Interviewer: The starting design is a nanobody against a YafO family toxin from a type II toxin-antitoxin system of Rhodoferax sp.

The target: MKVHVTSQLSAQLLAVSQHAESVLVRKFTEWKSGPDDGHYWFSQNKRGDDCLLFHVHLIPNNEPAARREWDRLWRGPPVRPWRRRSDRYLLYADGKRHGYLLIALLEDPGAHDLWQPLNRKMLEDFVVVADNFDFNGSVP

The nanobody: EVQLVESGGGQVETGGSLRLSCQASGSIFNPDLFAWFRQRPGKEREFVATIGASGRPITYGSSVKGRFTISRDNAKSTVYLQMNSLKPEDTAVYYCYAVKGDLKSWGQGTQVTVSS

Computed backbone of the complex, before any changes:
């Protein structure tokens, strides 16, 4: 399984640590190698529409109440549907034979603001990145 | 030789504005990516903003979103950080960072001080 990272996400992760990128790639690989709701760091809620740009809810970092609920749901019995949610997103693309591209990390709070009309240009920019990766494997 | 030259730092009162600039020259001219980081007193370096080669995509750190704007002028190979509604917690050394291919470079930093 190939997992690529955009230059912008690589730069952002430098602020976390010199190893943050490789850890994220390893955790993402673990997640994609198992059930969609089988990983502590990631919670894929219901998919909306078919699209080239995916997002996944990440374990909360800056919101203690959200983190407590995340942990409660993780430790509890499986529920249907799985309901762990956060306001912290990883944006990525599934390029099929090109592998995966990790595009951006939207830190909590405020990741869900991506869907607001005032952020349409930002969303379109990420969709273009996902499009190009799916088409030709381009990693910006 | 790779050079990133920051300017525009200084002292400003709470609620004020500053604009930082960083010009890339030599082998890093018109990099694929510019970014801003900052290091507050006694803290680890933190991410502020990134901007891609065409002026997009743009990403901000959560503590500055809505107050700071990153932009670039490719004719001058220069990145800007417009900082509005400044707060004392924005006091830091601000660093320019750039990537072109395998080449990665940091500026030496510029001090921003926001007084009460």
């Amino acid at each position: 399984m190939k997992v690529h990272v955009t230059s912008q996400l690589s730069a952002q992760l430098l602020a976390v640590s010199q190893h943050a990128e490789s850890v994220l790639v390893r955790k993402f690989t673990e997640w994609k190698s198992g059930p969609d709701d089988g990983h502590y760091w990631f919670s894929q809620n219901k998919r909306g529409d078919d699209c080239l740009l995916f997002h996944v809810h990440l374990i909360p970092n800056n919101e203690p109440a959200a983190r407590r609920e995340w942990d409660r749901l993780w430790r509890g019995p499986p529920v249907r549907p799985w309901r762990r949610r956060s306001d912290r997103y990883l944006l990525y693309a599934d390029g099929k034979r090109h592998g995966y591209l990790l595009i951006a990390l939207l830190e909590d709070p405020g990741a869900h603001d991506l869907w607001q009309p005032l952020n349409r240009k930002m969303l379109e920019d990420f969709v273009v990145v996902a499009d190009n990766f799916d088409f030709n494997g381009s990693v910006p | 030789e790779v050079q990133l030259v920051e300017s525009g730092g200084g002292q400003v009162e709470t609620g004020g504005s500053l604009r930082l600039s960083c010009q890339a020259s030599g082998s890093i001219f018109n990099p694929d990516l510019f970014a801003w980081f900052r290091q507050r007193p006694g803290k680890e370096r933190e991410f502020v903003a990134t901007i891609g080669a065409s002026g997009r995509p743009i990403t901000y750190g959560s503590s500055v979103k809505g107050r700071f704007t990153i932009s670039r002028d490719n004719a001058k190979s220069t990145v800007y950080l417009q900082m509005n509604s400044l707060k004392p917690e924005d006091t830091a050394v601000y660093y320019c960072y750039a990537v072109k291919g395998d080449l990665k470079s940091w500026g030496q930093g510029t001090q921003v001080t926001v007084s009460s």

How does it sit?

Designer: Its CDR2 loop meets target Gln8, with hydrogen bonds from Thr50 and the Pro57 backbone, and reaches target Asp125 and Phe126. Binder Leu33, Phe37, Phe47 and Tyr97 line the target helix from Ser7 to Ala15. Numbering is sequential along each chain, not an antibody scheme. All structures and binding effects here are computed and would need confirming by experiment.

Interviewer: What happens with G52L, P57S, I58V and Y97D?

Designer: Binder Pro57 rests against target Gln8, Asp125 and Phe126, and Tyr97 against target Ala11 and Leu14; the other two only graze the surface. This design is predicted to bind much more weakly, with no reliable pose. Losing two packing rings may be responsible.

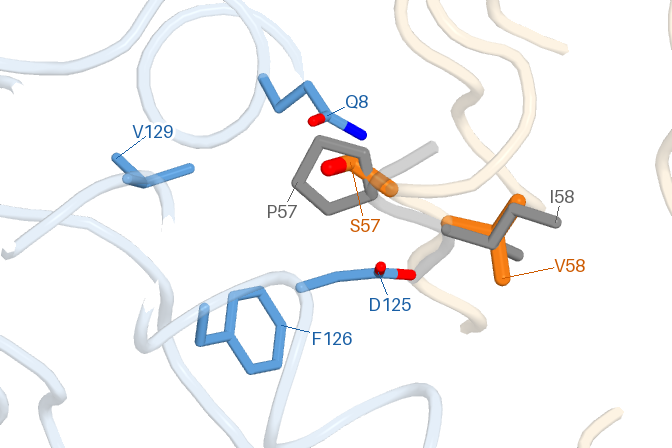
P57S and I58V laid onto the starting pose, with old side chains gray, new ones orange, and target Gln8, Asp125 and Phe126 blue. In every panel, a dashed line is a polar contact in that particular model; the text follows the consensus of the predictions, so the two can differ.

Interviewer: And T50S, G52A, R56Q and I58L?

Designer: Binder Thr50 bonds to target Gln8, which Gly52 and Ile58 brush, and Arg56 forms a salt bridge with target Asp125. Together, the substitutions are predicted to make it bind far more weakly. No dependable pose emerges to show which matters.

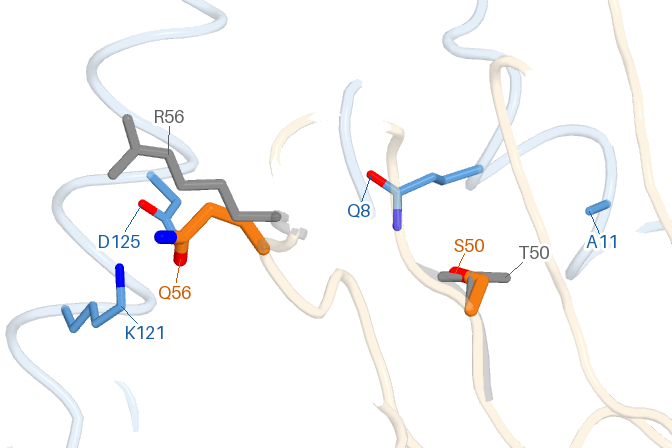
R56Q and T50S overlaid on the starting pose, near target Gln8, Lys121 and Asp125.

Interviewer: What about I51L alone?

Designer: Binder Ile51 hardly meets target Gln8. With leucine, the nanobody is predicted to bind much more weakly, and its placement becomes uncertain. The contacts don't explain this; perhaps branching close to the backbone helps shape CDR2.

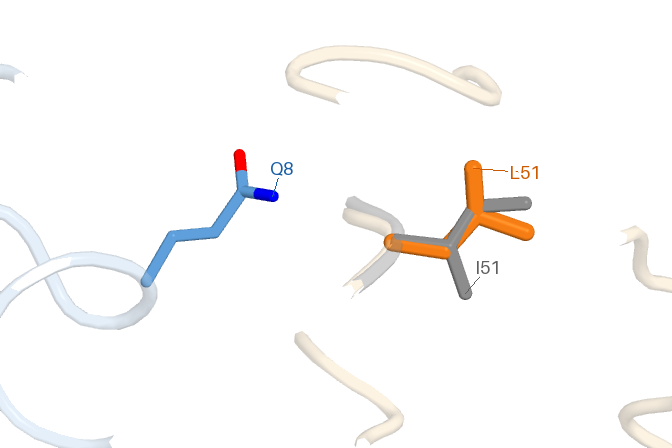
I51L overlaid on the starting pose, beside target Gln8.

Interviewer: How does T50D fare?

Designer: Binder Thr50 both touches target Gln8 and hydrogen-bonds to it. The aspartate version is predicted to bind far more weakly and finds no clear position. A charge is probably costly in such close quarters, where it must shed water.

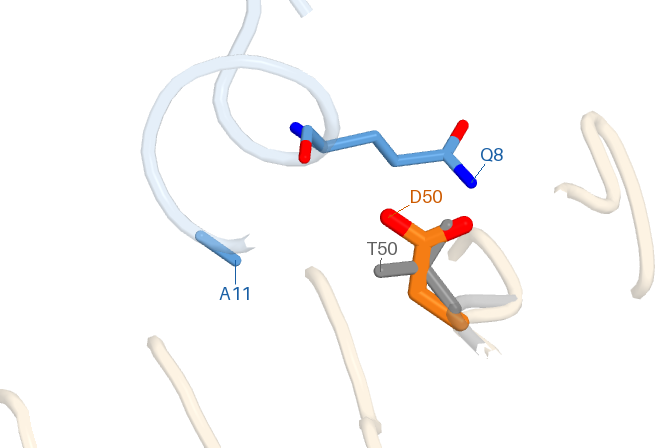
T50D overlaid on the starting pose, near target Gln8 and Ala11.

Interviewer: Take L33W, I51S, G52Q and P57N.

Designer: Binder Leu33 covers target Ser7, Gln8 and Ala11, Pro57 spans target Gln8, Asp125 and Phe126, and the others are marginal. The prediction is that it binds much more weakly, without a trustworthy pose. Tryptophan could crowd the helix, though the CDR2 substitutions are equally suspect.

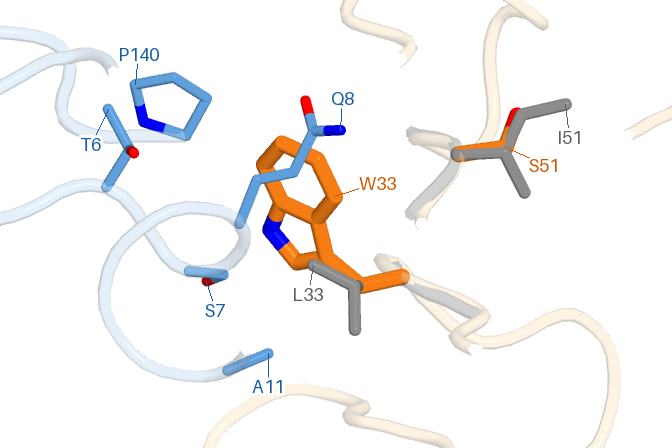
L33W and I51S overlaid on the starting pose, near target Ser7, Gln8 and Ala11.

Interviewer: What of T50D, I51V, G52A and Y97H?

Designer: The first three sit around target Gln8, while binder Tyr97 lies on target Ala11 and Leu14. This too is predicted to bind far more weakly, with its pose unresolved. T50D was damaging alone, so we learn little about its companions.

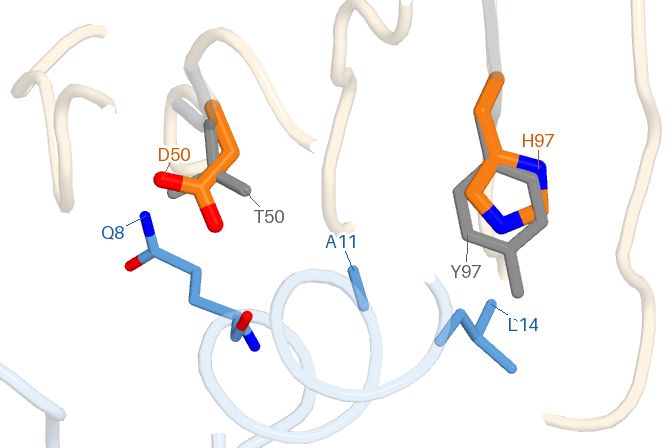
T50D and Y97H overlaid on the starting pose, near target Gln8, Ala11 and Leu14.

Interviewer: And F29S, A53K, P57G and V99T?

Designer: Of these, only Pro57 has steady contacts, with target Gln8, Asp125 and Phe126. The design is predicted to bind much more weakly and cannot be placed reliably. Glycine may loosen the loop, or the others may disturb the nanobody's own structure.

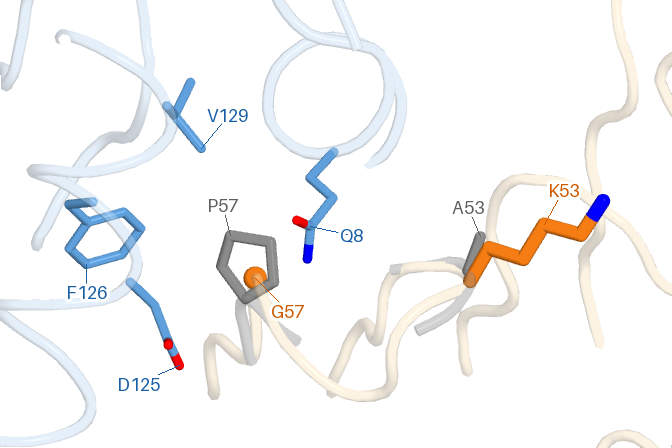
P57G and A53K overlaid on the starting pose, with target Gln8, Asp125 and Phe126.

Interviewer: What does R56S do?

Designer: Binder Arg56 pairs with target Asp125 but lies near the similarly positive target Lys121. With serine, the design is predicted to bind more tightly and becomes the incumbent, the best so far. Serine still touches Asp125; binder Pro57 gains target Val129, while binder Leu33 loses target Ala11. Relief of repulsion may outweigh the lost salt bridge in this setting.

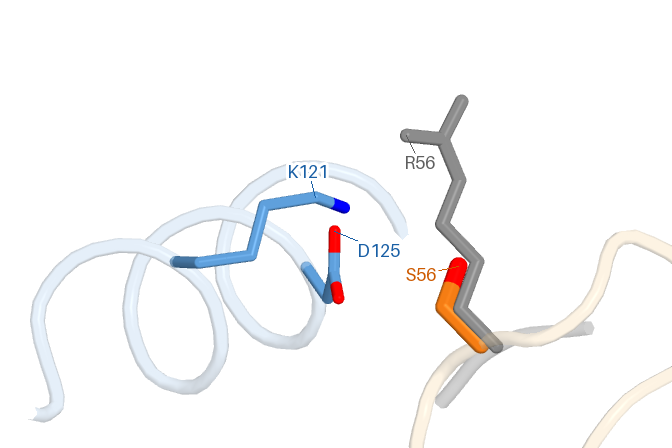
R56S beside target Lys121 and Asp125.

Interviewer: From there, T50H, I51Q, S56D and T59S?

Designer: Binder Thr50, Ser56 and Thr59 meet target Gln8, Asp125 and Phe126 respectively; Ile51 has no lasting contact. Against the incumbent, it is predicted to bind far more weakly. The pose is uncertain, but histidine might crowd Gln8, and aspartate might repel Asp125.

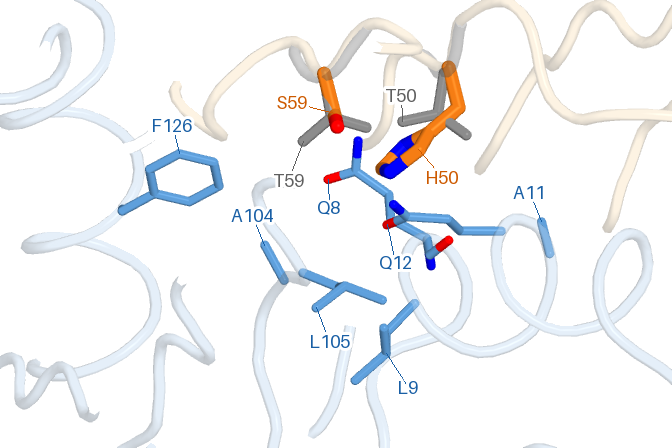
T50H and T59S overlaid on the incumbent's pose, near target Gln8, Gln12 and Phe126.

Interviewer: And G52S by itself?

Designer: Binder Gly52 makes no consistent contact in the incumbent. The serine design is predicted to bind more weakly. The new residue skims target Gln8, and binder Ser56 gains a hydrogen bond to target Asp125, so contacts don't account for the decline. The loop may need glycine's backbone freedom.

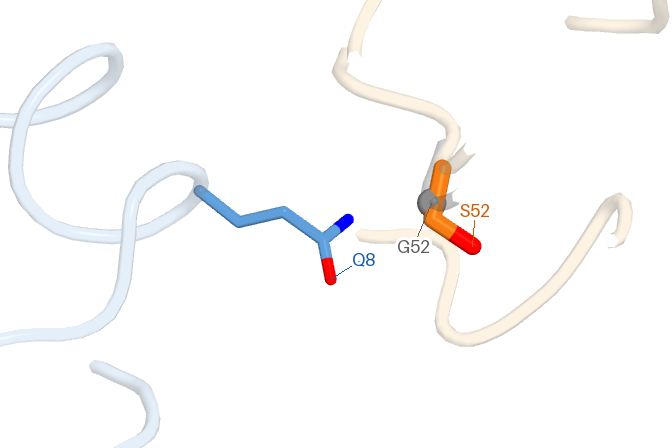
G52S beside target Gln8.

Interviewer: How about L33P, S56G, I58T and Y97D?

Designer: Binder Leu33 and Tyr97 lie along the Gln8 helix of the target, Ser56 touches target Asp125, and Ile58 is peripheral. This combination is predicted to bind much more weakly, with no settled pose. Proline could distort the backbone, and aspartate seems ill suited to nonpolar target Ala11 and Leu14.

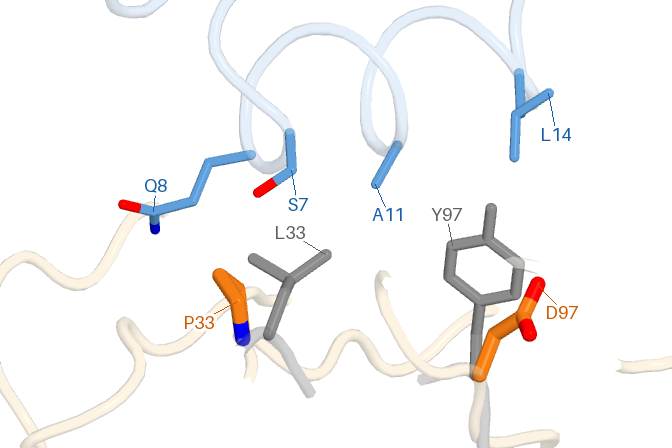
L33P and Y97D overlaid on the incumbent's pose, near target Ser7, Gln8, Ala11 and Leu14.

Interviewer: What comes of P57M?

Designer: Binder Pro57 currently leans on target Asp125, Phe126 and Val129. With methionine, the nanobody is predicted to bind more weakly. It keeps those contacts and adds packing and a backbone hydrogen bond to target Gln8, which leaves the result unexplained. Losing proline's rigidity may carry a cost here.

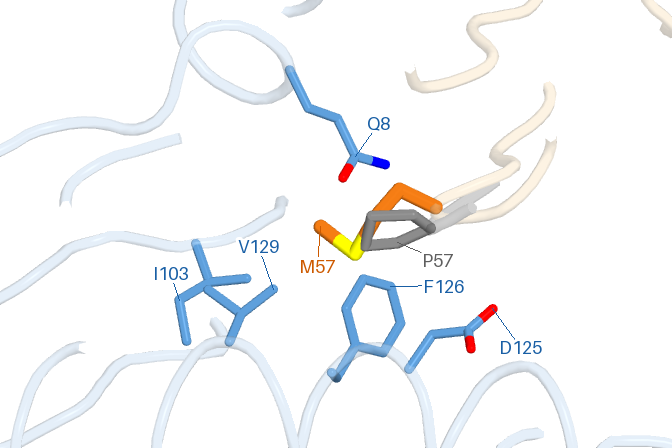
P57M among target Gln8, Asp125, Phe126 and Val129.

Interviewer: And L33I, I51V, S56R and P57M?

Designer: Binder Leu33 touches target Ser7 and Gln8, Ile51 has no steady partner, and Ser56 and Pro57 rest on the target's Asp125 helix. This design is predicted to bind much more tightly, and all four substitutions pass into the new incumbent.

Ile33 contacts target Gln8, which Val51 grazes. The restored Arg56 forms its salt bridge with target Asp125 and now packs against target Lys121. Met57 covers target Asp125, Phe126 and Val129, its backbone bonding to Gln8. Binder Ser54, Thr59 and Ser62 gain hydrogen bonds to target Asp125, Gln12 and Asn62 respectively, though binder Phe37 loses target Ala11. Since arginine and methionine each fared worse in single comparisons, the combination probably reseats the loop, and no one substitution can take the credit.

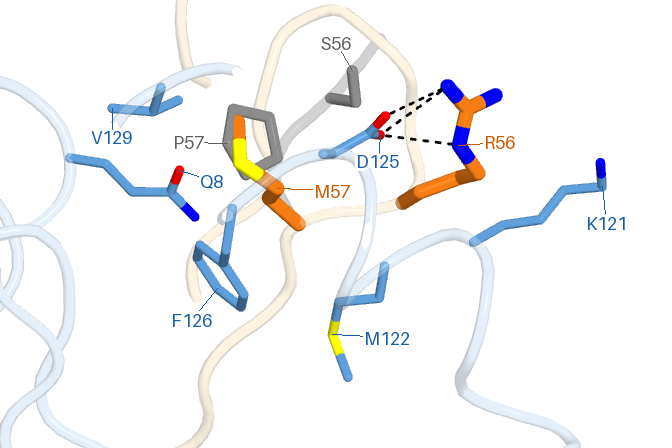
P57M and S56R with target Gln8, Lys121, Asp125, Phe126 and Val129.

Interviewer: On that background, G52F, M57L, I58R and Y97S?

Designer: Binder Met57 and Tyr97 each cover a target helix, while Gly52 and Ile58 lightly brush target Gln8. The result is predicted to bind far more weakly and lacks a convincing pose. Added bulk in CDR2 and the missing tyrosine ring are both plausible causes.

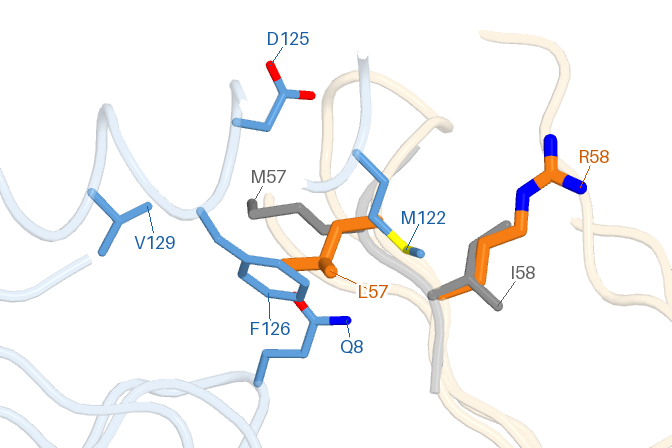
M57L and I58R overlaid on the incumbent's pose, near target Gln8, Met122, Asp125 and Phe126.

Interviewer: What about Y97N alone?

Designer: Binder Tyr97 lies across target Ala11 and Leu14. With asparagine, the design is predicted to bind much more weakly. Asn97 scarcely reaches Ala11, and binder Phe37 also loses Leu14. Binder Ile33 and Lys65 pick up target Ser7 and Gly110, evidently without compensating. A short polar side chain probably leaves the nonpolar patch uncovered.

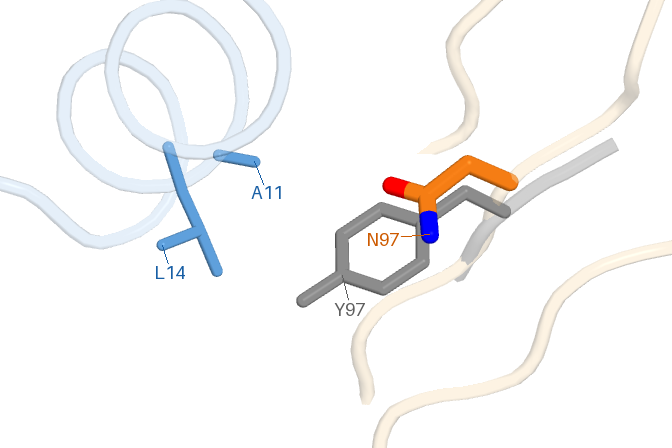
Y97N beside target Ala11 and Leu14.

Interviewer: And I33V, G52E, R56G and Y97F?

Designer: Binder Ile33 and, faintly, Gly52 meet target Gln8; Arg56 holds target Lys121 and Asp125; Tyr97 covers target Ala11 and Leu14. This one is predicted to bind far more weakly, with no clear placement. The loop substitutions could suffice, so whether phenylalanine can replace tyrosine stays open.

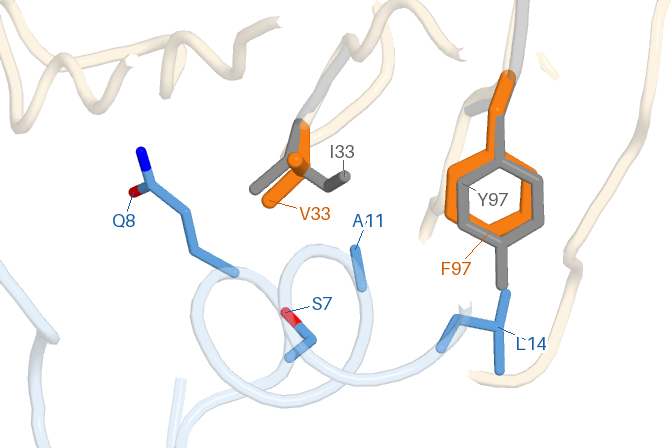
I33V and Y97F overlaid on the incumbent's pose, near target Gln8, Ala11 and Leu14.

Interviewer: What follows from I28M, I33L, V51I and M57P?

Designer: Binder Ile28 has no regular contact, Ile33 and Val51 sit by target Gln8, and Met57 links it to the Asp125 helix. The design is predicted to bind much more weakly. Leu33 regains target Ser7 and Ala11, but Pro57 misses target Val129, and the hydrogen bonds from binder Ser54, Thr59 and Ser62 disappear. This is the starting sequence plus Met28, which also lacks steady contact, so the three reversions are the likely cause.

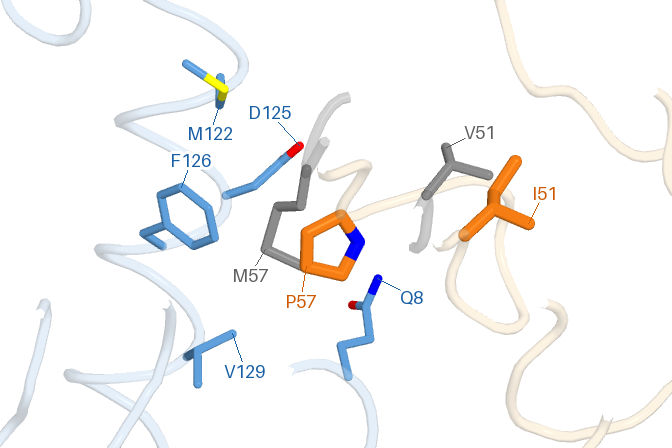
M57P and V51I with target Gln8, Asp125, Phe126 and Val129.

Interviewer: How does T59H fare?

Designer: Binder Thr59 hydrogen-bonds to target Gln12. The histidine version is predicted to bind far more weakly. Its ring meets target Ala104, Leu106 and Phe126, but the Gln12 bond goes, as does binder Ser62's packing against target Asn62. The added bulk seems to cost a well-placed polar contact.

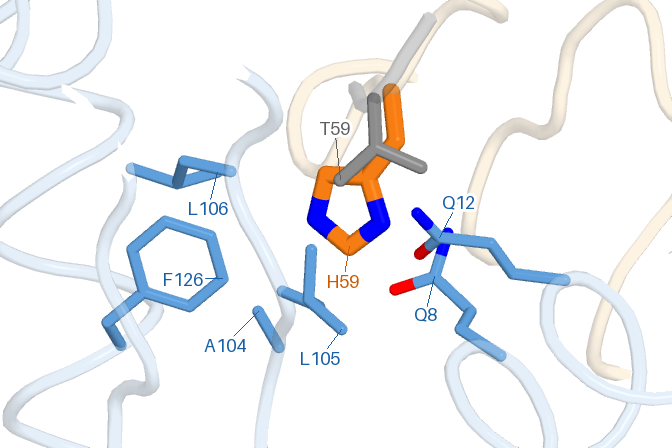
T59H among target Gln12, Ala104, Leu106 and Phe126.

Interviewer: Which design is best overall?

Designer: The incumbent, which differs from the start by L33I, I51V and P57M. It is predicted to bind much more tightly than the start, with a confidently modelled interface.

Its sequence: EVQLVESGGGQVETGGSLRLSCQASGSIFNPDIFAWFRQRPGKEREFVATVGASGRMITYGSSVKGRFTISRDNAKSTVYLQMNSLKPEDTAVYYCYAVKGDLKSWGQGTQVTVSS

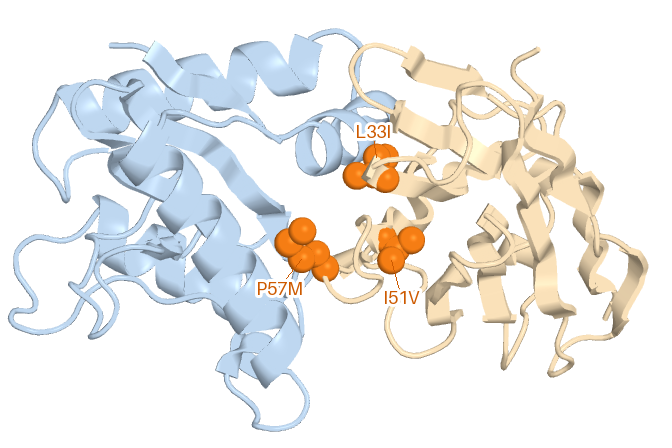
The whole final complex, target pale blue and binder pale orange, with the side chains changed by L33I, I51V and P57M as orange spheres.

Interviewer: What does this target want from a binder?

Designer: The predictions favor a grip on two helices. On one, target Gln8 takes packing from binder Ile33 and Thr50 and a hydrogen bond from the backbone at 57. Target Gln12 suits the small hydroxyl-bearing Thr59, with binder Phe47 alongside, and nonpolar target Ala11, Leu14 and Ala15 suit the rings of binder Tyr97 and Phe37. On the other, target Asp125 pairs with binder Arg56 and Ser54, while binder Met57 offers a flexible nonpolar chain to target Phe126 and Val129.

They favor Ile33, Val51 and Met57 as a set alongside Arg56, with glycine kept at 52. Individually, they disfavor aspartate at binder position 50, leucine at 51, serine at 52, histidine at 59, asparagine at 97, and methionine at 57 without its partners. Extra contacts alone are a poor guide to predicted binding here, probably because the seating of the whole CDR2 loop matters more.